User: How can a small binder grip a site where exposed, water-repelling strand residues lie among positively charged arginines and lysines? It has to cover the greasy surface without burying charges unpaired. My target is the ribonuclease P protein component from Myxococcota, and every swap is made in a 63-residue minibinder.

Target: MPDERHPKSARVRRRAEYRRVQSKGRKVHTRRFIVLVHPCPEGVAGPRLGATITKKVGPAVQRNRIKRVLREVFRRHRDLFPAGCDYVFIAKKGATPPGYEELLAELRGARRALQRTATRCLQPA

Starting binder: QNPTFRMEGGKLIQEGEPKDLYDAYIAFMNFLYETDDEEERERAQEQFDDVIEEIMDREEEEQ

Computed backbone of the complex, before any changes:
């Protein structure tokens, strides 16, 4: 007799990679970026930052500068990025590289949208 | 169903078609989470940026 009188819990709480939420309403637009907002995987408190800066934005040195400035703003201004979510920045076509203060001002302008989108992201369907 | 990524011979292999940017990103993050080799991560990231460009172009064409 197998010791499995109860069903295995294997089908309960699959890994977060399959918890796909609908993407509509999960984008925040800023002057230079589309920001995708998604719940962190299970066991990850967040917030976490990602960035995709395509070659159409400029040379690799400039693209790496954008990533660095973004990381610095993210590190220093966590109030803009509620916990529990991943925030992925995708540079728009024609985005010019911002300086630190310019990027910070841009993201502060999107603060309410970021906070509302993160709240929706974490609500049960 | 859901798209996935893996590295094979230095080439980023995409299986499944992402519906949009969001779908592609989630698949790529899951690949990165399971990939520890720094060289492979960097090589994959460069190729993934190209995938994003293709999706953006495709979405414009469908408009």
């Amino acid at each position: 007799m197998p010791d499995e009188r109860h069903p295995k819990s294997a089908r309960v709480r699959r890994r977060a990679e399959y918890r796909r939420v609908q993407s509509k309403g999960r984008k925040v637009h800023t002057r230079r970026f589309i920001v995708l907002v998604h719940p962190c995987p299970e066991g990850v408190a967040g917030p976490r930052l990602g960035a995709t800066i395509t070659k159409k934005v400029g040379p690799a040195v400039q693209r790496n500068r954008i990533k660095r400035v973004l990381r610095e703003v993210f590190r220093r201004h966590r109030d803009l990025f509620p916990a529990g979510c991943d925030y992925v920045f995708i540079a728009k076509k024609g985005a010019t590289p911002p300086g630190y203060e310019e990027l910070l001002a841009e993201l502060r302008g999107a603060r309410r949208a970021l906070q509302r989108t993160a709240t929706r992201c974490l609500q049960p369907a | 169903q859901n798209p996935t990524f893996r590295m094979e011979g230095g080439k980023l292999i995409q299986e499944g078609e992402p519906k949009d940017l969001y779908d592609a990103y989630i698949a790529f993050m899951n690949f990165l989470y399971e990939t520890d080799d720094e060289e492979e991560r960097e090589r994959a990231q460069e190729q993934f940026d190209d995938v994003i460009e293709e999706i953006m172009d495709r979405e414009e064409e469908e408009q």

Model: The structures and binding effects discussed here all come from computed models of the complex, not from measurements. Each candidate is compared with the current lead, initially your starting binder.

User: Binder loop residue Asp20 hydrogen-bonds to target Ser23. In helix 1, Tyr22 lies against target Val21, Ser23, Arg26 and Leu36 through His38, bonding to Val37's backbone, while Asn30 meets target Glu17. Is binding preserved in p.Asp20Gly + p.Tyr22Ser + p.Asn30Arg?

Model: Yes, it is predicted to be essentially preserved, and the lead stays. Gly20 and Arg30 have no lasting partners and Ser22 only grazes the target, but binder Asp49 gains a hydrogen bond to target Thr52, which may compensate.

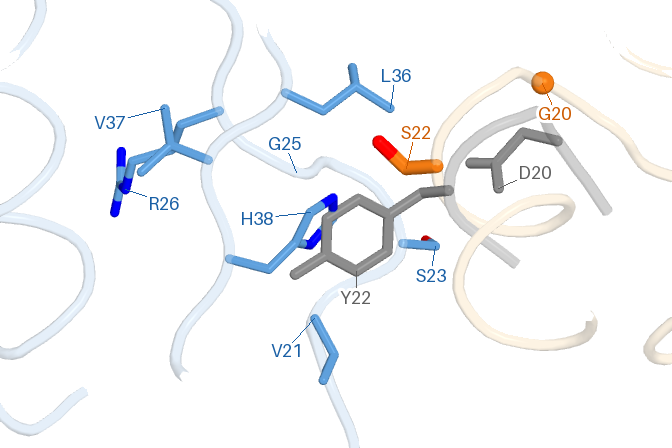
The p.Tyr22Ser and p.Asp20Gly swaps, with old side chains gray, new ones orange, and target residues including Ser23 and His38 blue. Throughout, dashed lines are the polar contacts of just the one model drawn; the text follows the consensus of the predictions, so the two can differ.

User: Binder Tyr25 rests on target Leu36 and Val88, and Glu53, in helix 2, on target Thr54 and Lys56. What's the verdict on p.Tyr25Arg + p.Glu53Lys?

Model: Unfavourable, with weaker binding predicted and no reliable placement of the binder. Adding positive charge against an already basic surface is a plausible cause.

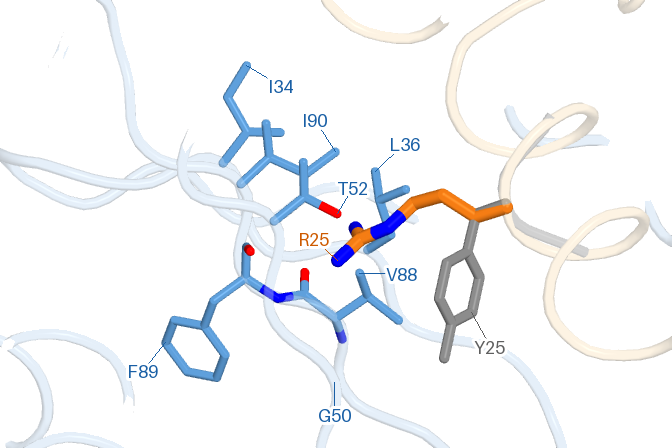
The p.Tyr25Arg swap overlaid on the earlier pose, near target Leu36 and Val88.

User: Might p.Tyr22Ser alone, removing the ring that lies against target Arg26, Leu36 and His38, be expected to weaken binding?

Model: No; it should bind better, and it becomes the current lead. Ser22 just brushes target Gly25, but the binder shifts: its Met29 reaches target Gly50 and Val88, its Tyr33 reaches target Arg48, and its Asn30 leaves target Glu17. The bulky ring may obstruct this seating. The two accompanying swaps tried earlier apparently cancel the benefit.

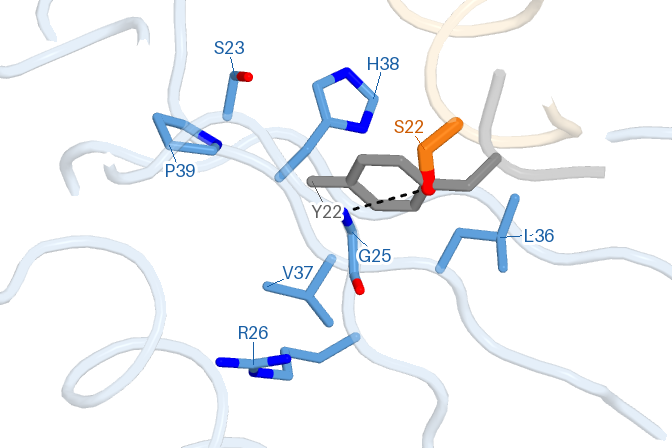
The p.Tyr22Ser swap beside target Gly25, Arg26 and His38.

User: Binder Asp49, in helix 2, touches and hydrogen-bonds to target Thr52. Is p.Asp49Gln worth synthesizing for tighter binding?

Model: No, it is predicted to bind far worse. No dependable arrangement emerges, but glutamine is longer and uncharged, so aspartate's reach or charge probably matters.

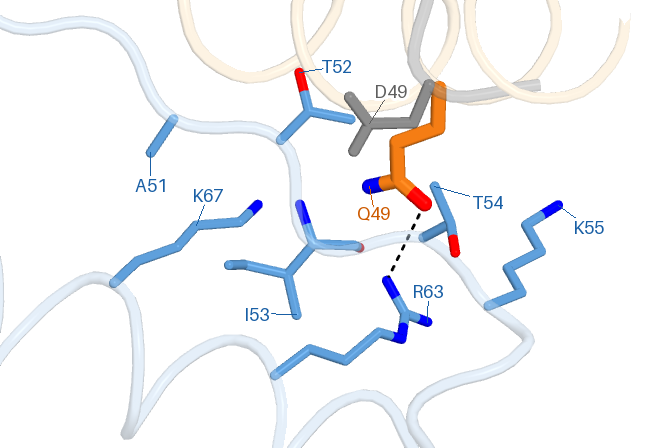
The p.Asp49Gln swap near target Thr52 and Lys67.

User: Binder Asp20 now lacks a stable partner, Ser22 skims target Gly25, and Gln45, in helix 2, hydrogen-bonds to target Ala51's backbone. Does binding survive p.Asp20Asn + p.Ser22Leu + p.Gln45His?

Model: No, predicted binding is greatly reduced, and the binder's position is uncertain. Disturbing the backbone bond could be responsible, though this candidate cannot separate the swaps.

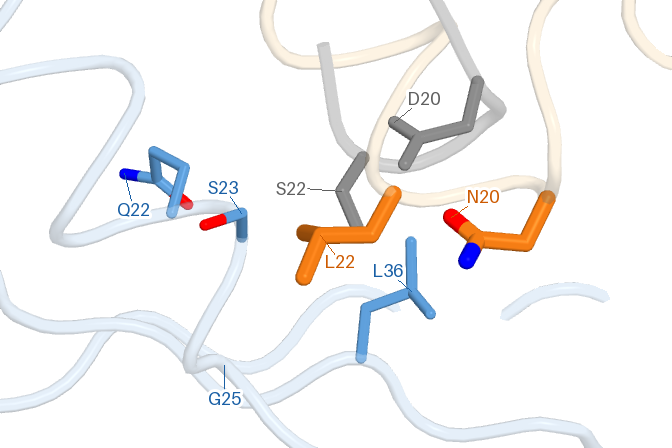
The p.Ser22Leu and p.Asp20Asn swaps near target Ser23, Gly25 and Leu36.

User: What's the verdict on p.Asp49Thr, replacing the aspartate bonded to target Thr52?

Model: Unfavourable, with much weaker binding expected and no trustworthy pose. Threonine is short and can hydrogen-bond, yet fares like glutamine, suggesting that the carboxylate itself suits this basic neighbourhood.

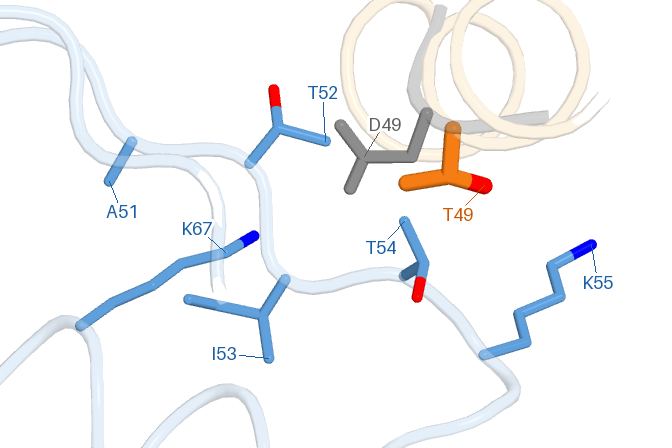
The p.Asp49Thr swap beside target Thr52, Lys55 and Lys67.

User: Might p.Asp20Asn + p.Ser22Leu bind more poorly? It replaces the unpartnered aspartate and the serine grazing target Gly25.

Model: No; modelled binding is similar, so the lead stands. Leu22 settles against target Arg26 and His38, Asn20 brushes target Glu17 and Tyr18, and a shift brings binder Pro18, Leu21 and Ala24 onto that tyrosine. Since this pair is tolerated, p.Gln45His looks responsible for the loss when it joins them.

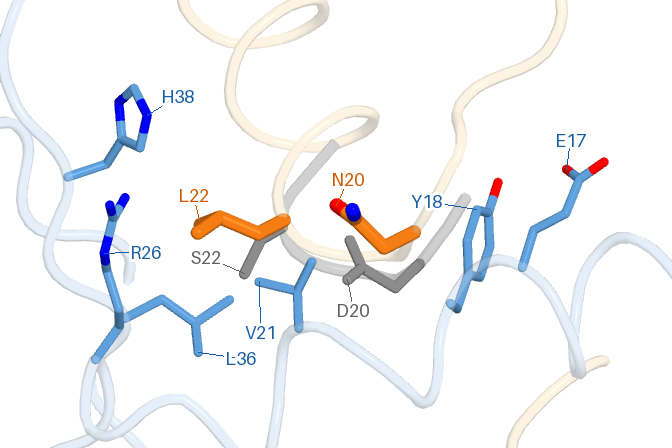
The p.Ser22Leu and p.Asp20Asn swaps near target Tyr18, Arg26 and His38, with the old binder overlaid on the new pose.

User: Binder Gln45 bonds to target Ala51, Phe48 lightly meets target Thr52, and Glu53 leans on target Thr54 and Lys56. Is p.Gln45Arg + p.Phe48Tyr + p.Glu53Lys worth making?

Model: No, far poorer binding is predicted, without a credible docking arrangement. Charge repulsion and loss of the glutamine's bond are both possible causes.

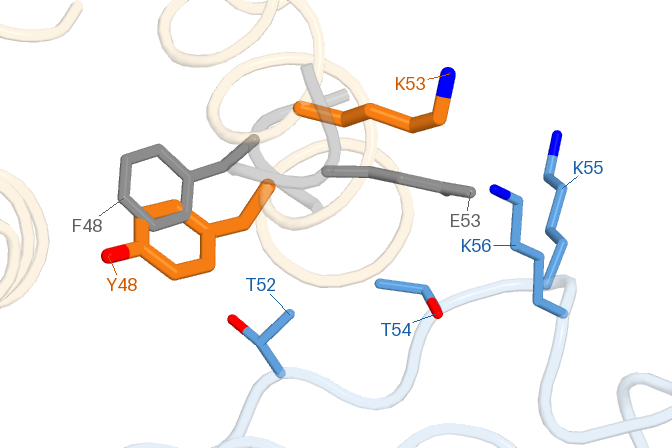
The p.Glu53Lys and p.Phe48Tyr swaps overlaid on the earlier pose, near target Thr52 and Lys56.

User: Binder Met29 nestles among target His38, Arg48, Leu49, Gly50, Asp86 and Val88. Binder Asp50 grazes target Lys55, and Ile52 contacts target Thr52. Is binding preserved in p.Met29Leu + p.Asp50Glu + p.Ile52Met?

Model: No, computed binding drops sharply and the pose is unresolved. Each swap keeps its chemical class, so shape probably matters. Branched leucine might not fit where flexible methionine does, but its effect isn't isolated.

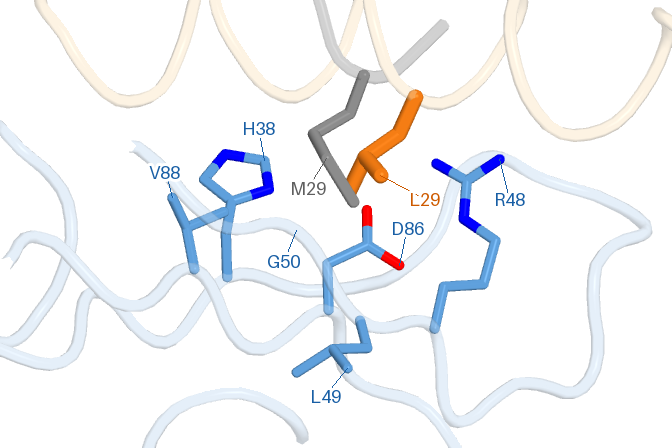
The p.Met29Leu swap among target Arg48, Gly50 and Val88.

User: Binder Ser22 skims target Gly25, while Asn30 and Gln45 hydrogen-bond to target Arg48 and Ala51, respectively. What's the verdict on p.Ser22Asp + p.Asn30Ser + p.Gln45Phe?

Model: Strongly unfavourable in the prediction, with no convincing placement. Phenylalanine cannot supply glutamine's hydrogen bond, and serine may be too short to reach the arginine.

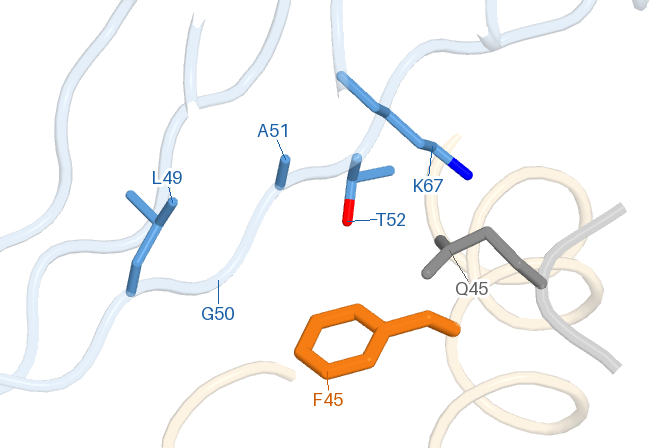
The p.Gln45Phe swap near target Ala51 and Thr52.

User: Binder Leu21 touches target Ile90, Ile26 touches target His38, and Asp57 forms a salt bridge with target Lys56. Might p.Leu21Ile + p.Ile26Leu + p.Asp57Asn bind more poorly?

Model: Yes, much poorer binding is expected. Without a reliable structure, altered side-chain branching and the lost charge both remain suspects.

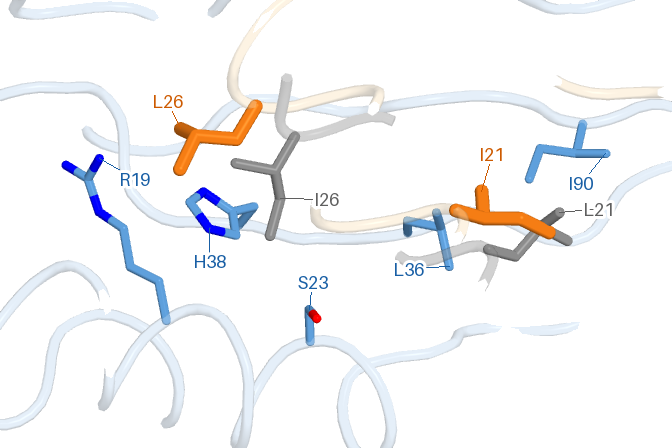
The p.Ile26Leu and p.Leu21Ile swaps near target His38 and Ile90.

User: Binder Leu21 sits against target Ile90, while Glu46 has no consistent contact. Is p.Leu21Phe + p.Glu46Asp worth synthesizing?

Model: No, it is expected to bind worse. The binder shifts and Phe21 meets target Val21 instead, while Asp46 stays unengaged. The ring may be too large for leucine's place.

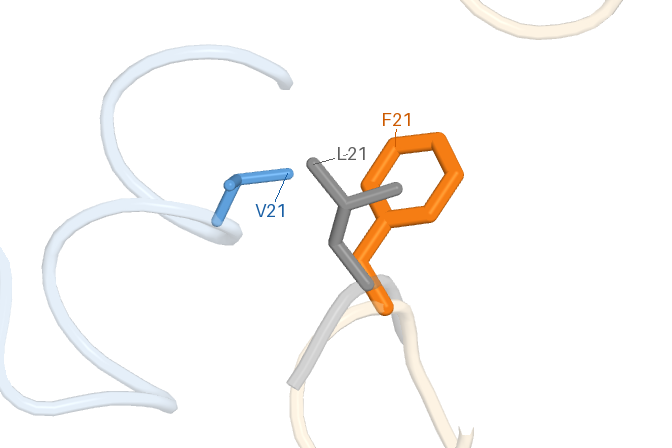
The p.Leu21Phe swap beside target Val21, with the old binder overlaid on the new pose.

User: Binder Tyr25 covers target Leu36, Thr52, Val88 and Ile90, hydrogen-bonding to the threonine. Binder Ser22 grazes target Gly25, and Glu46 is free. Is binding preserved in p.Ser22Leu + p.Tyr25Ala + p.Glu46Asp?

Model: Preserved and greatly improved in the model, so all three swaps enter the current lead. Leu22 meets target Arg26 and His38, Ala25 touches target Val88, and Asp46 remains free. The binder reseats, its Gln45 gaining a bond to target Thr52 and its Ile52 reaching target Ile90. Alanine may let the helices settle closer, although the credit belongs to the combination.

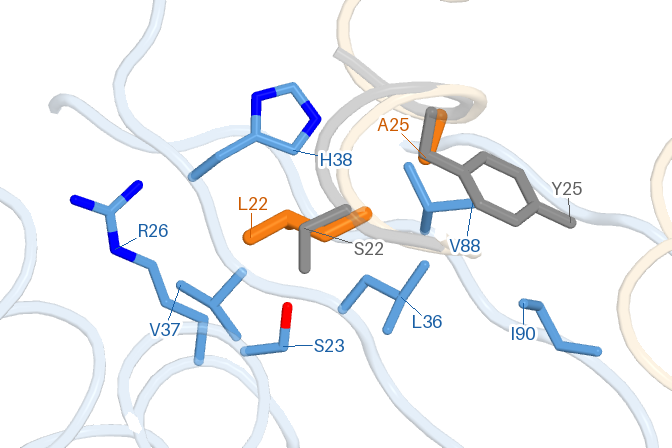
The p.Tyr25Ala and p.Ser22Leu swaps near target Arg26, His38 and Val88.

User: Binder Leu21 still contacts target Ile90, and Gln45 bonds to target Ala51 and Thr52. What's the verdict on p.Leu21Phe + p.Gln45His?

Model: Unfavourable, with far weaker predicted binding and no settled pose. Both swaps appear in earlier losses, so crowding and disrupted hydrogen bonding may each contribute.

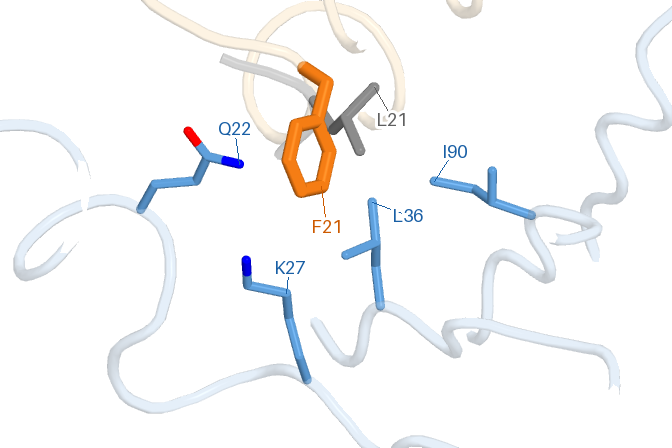
The p.Leu21Phe swap near target Leu36 and Ile90.

User: Binder loop residue Asn2 has no lasting partner, Leu22 meets target Arg26 and His38, and Ala25 meets target Val88. Might p.Asn2Pro + p.Leu22Val + p.Ala25Tyr weaken binding?

Model: Yes, a large loss is expected. Pro2 stays unengaged, and Val22 only skims target Ser23, Leu36 and His38. Tyr25 touches target Val88 and bonds to target Thr52, while binder Gln45 loses that threonine and binder Met29 loses target His38. Tyrosine may compete with the glutamine, and valine may lack reach.

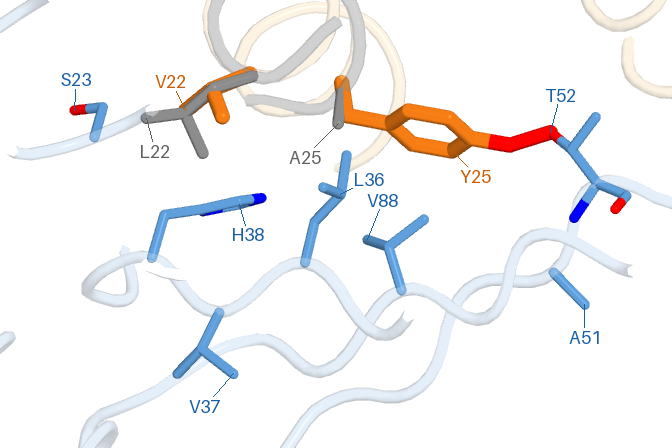
The p.Ala25Tyr and p.Leu22Val swaps near target His38, Thr52 and Val88.

User: Binder Leu22 rests on target Arg26 and His38, and Asp57 pairs with target Lys56. Is p.Leu22Met + p.Asp57Ser worth making?

Model: Yes, likely worth it: predicted binding improves, making this the current lead. Met22 spans target Gly25, Arg26, Leu36 and His38, and binder Asn2, Pro3 and the Asp23 backbone engage target Tyr18. Ser57 has no stable partner, and binder Met29 leaves target His38. Methionine's flexible reach may outweigh those losses.

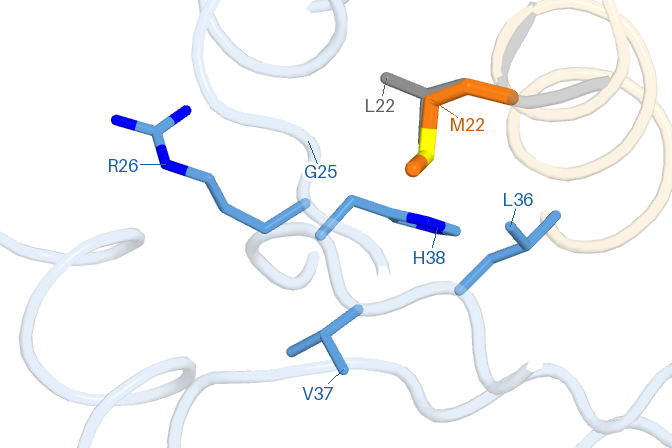
The p.Leu22Met swap near target Gly25, Arg26, Leu36 and His38, with the old binder overlaid on the new pose.

User: Binder Gln45 hydrogen-bonds to target Thr52 and the Ala51 backbone. Is binding preserved with p.Gln45His alone?

Model: No, it's greatly reduced in the prediction. Histidine keeps the backbone bond but loses the threonine, and new contacts from binder Phe48 to target Thr52 and binder Asp49 to target Ile53 don't compensate. Glutamine's flexible amide probably bridges both partners better than a rigid ring.

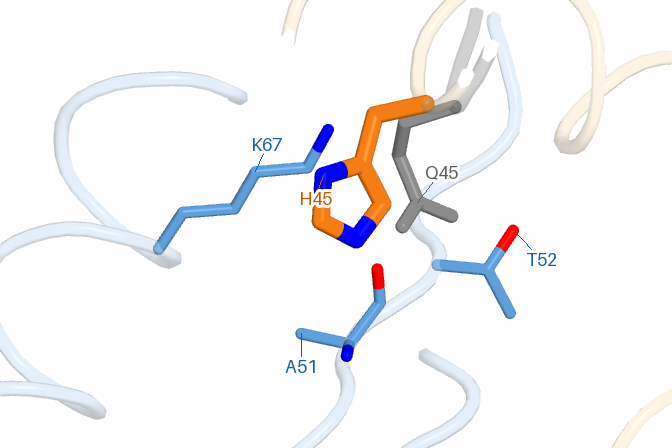
The p.Gln45His swap beside target Ala51, Thr52 and Lys67.

User: What's the verdict on p.Leu21Phe + p.Gln45His in this lead, where the leucine touches target Ile90 and the glutamine bridges target Ala51 and Thr52?

Model: Unfavourable again, with much weaker computed binding and no dependable placement. Binder Met22 apparently cannot rescue the pair.

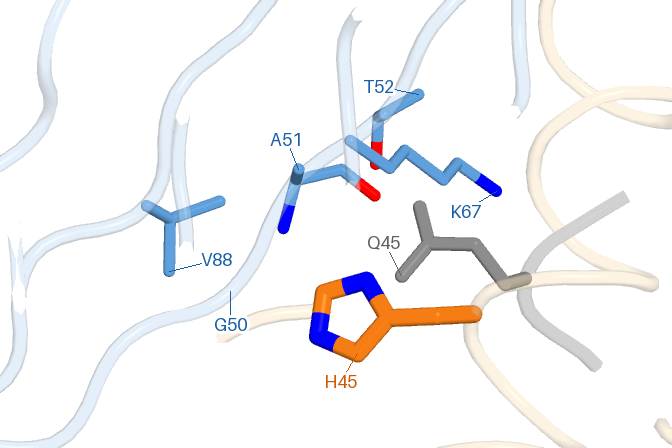
The p.Gln45His swap near target Gly50, Ala51 and Thr52.

User: Binder Met22 spans target Gly25, Arg26, Leu36 and His38. Might p.Met22Leu bind more poorly?

Model: Yes, far poorer binding is expected. Leucine retains only target Arg26, and binder Asn2, Pro3 and the Asp23 backbone release target Tyr18. This points to methionine, rather than binder Ser57, as the source of their joint gain.

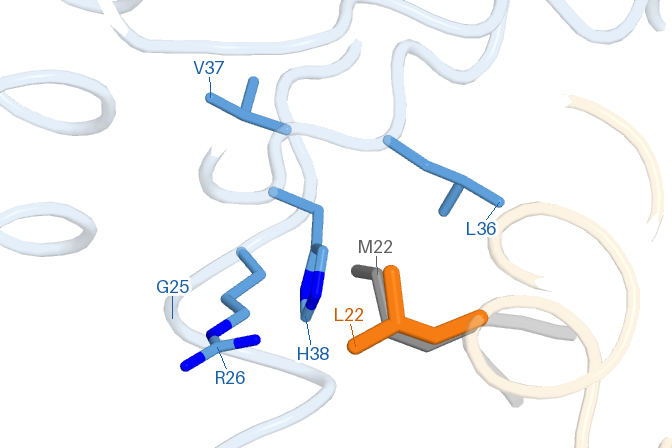
The p.Met22Leu swap beside target Arg26, Leu36 and His38.

User: Which design comes out best, and what does this target want?

Model: The best carries p.Tyr22Met + p.Tyr25Ala + p.Glu46Asp + p.Asp57Ser. It is predicted to bind far better than the start, with a confidently modelled interface.

Final binder: QNPTFRMEGGKLIQEGEPKDLMDAAIAFMNFLYETDDEEERERAQDQFDDVIEEIMSREEEEQ

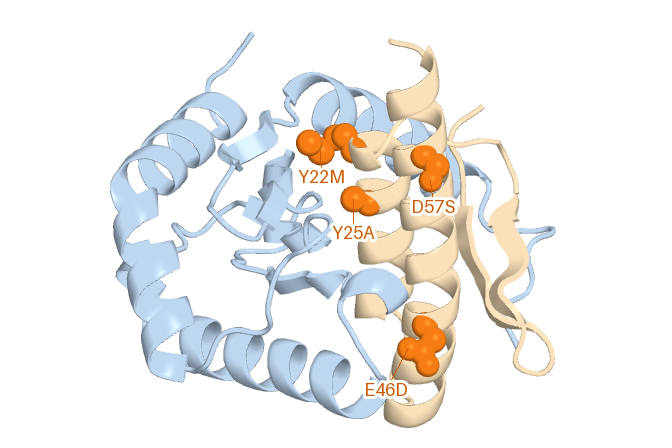
The final complex, with the target pale blue, the binder pale orange, and side chains differing from the start as orange spheres.

The predictions favor a nonpolar helix 1 face fitted to the target's strands: flexible Met22 across target Arg26, Leu36 and His38, small Ala25 over target Val88, Leu21 against target Ile90, and Met29 beside target Gly50. Of these, only position 22 is tested by single swaps.

On helix 2, they favor precise polar partners: the Gln45 amide bridging target Ala51 and Thr52, and the Asp49 carboxylate engaging target Thr52 and Lys67. Binder Asp50 and Glu53 add salt bridges to target Lys55 and Lys56, though their separate value is untested. Neither Asp46 nor Ser57 in the binder shows a benefit of its own.

The predictions argue against replacing binder Gln45 or Asp49 and, less directly, against adding positive charge at the interface. They also discourage aromatic rings at binder positions 21, 22 and 25, where a large side chain can touch the target yet apparently keep the rest of the binder from seating well.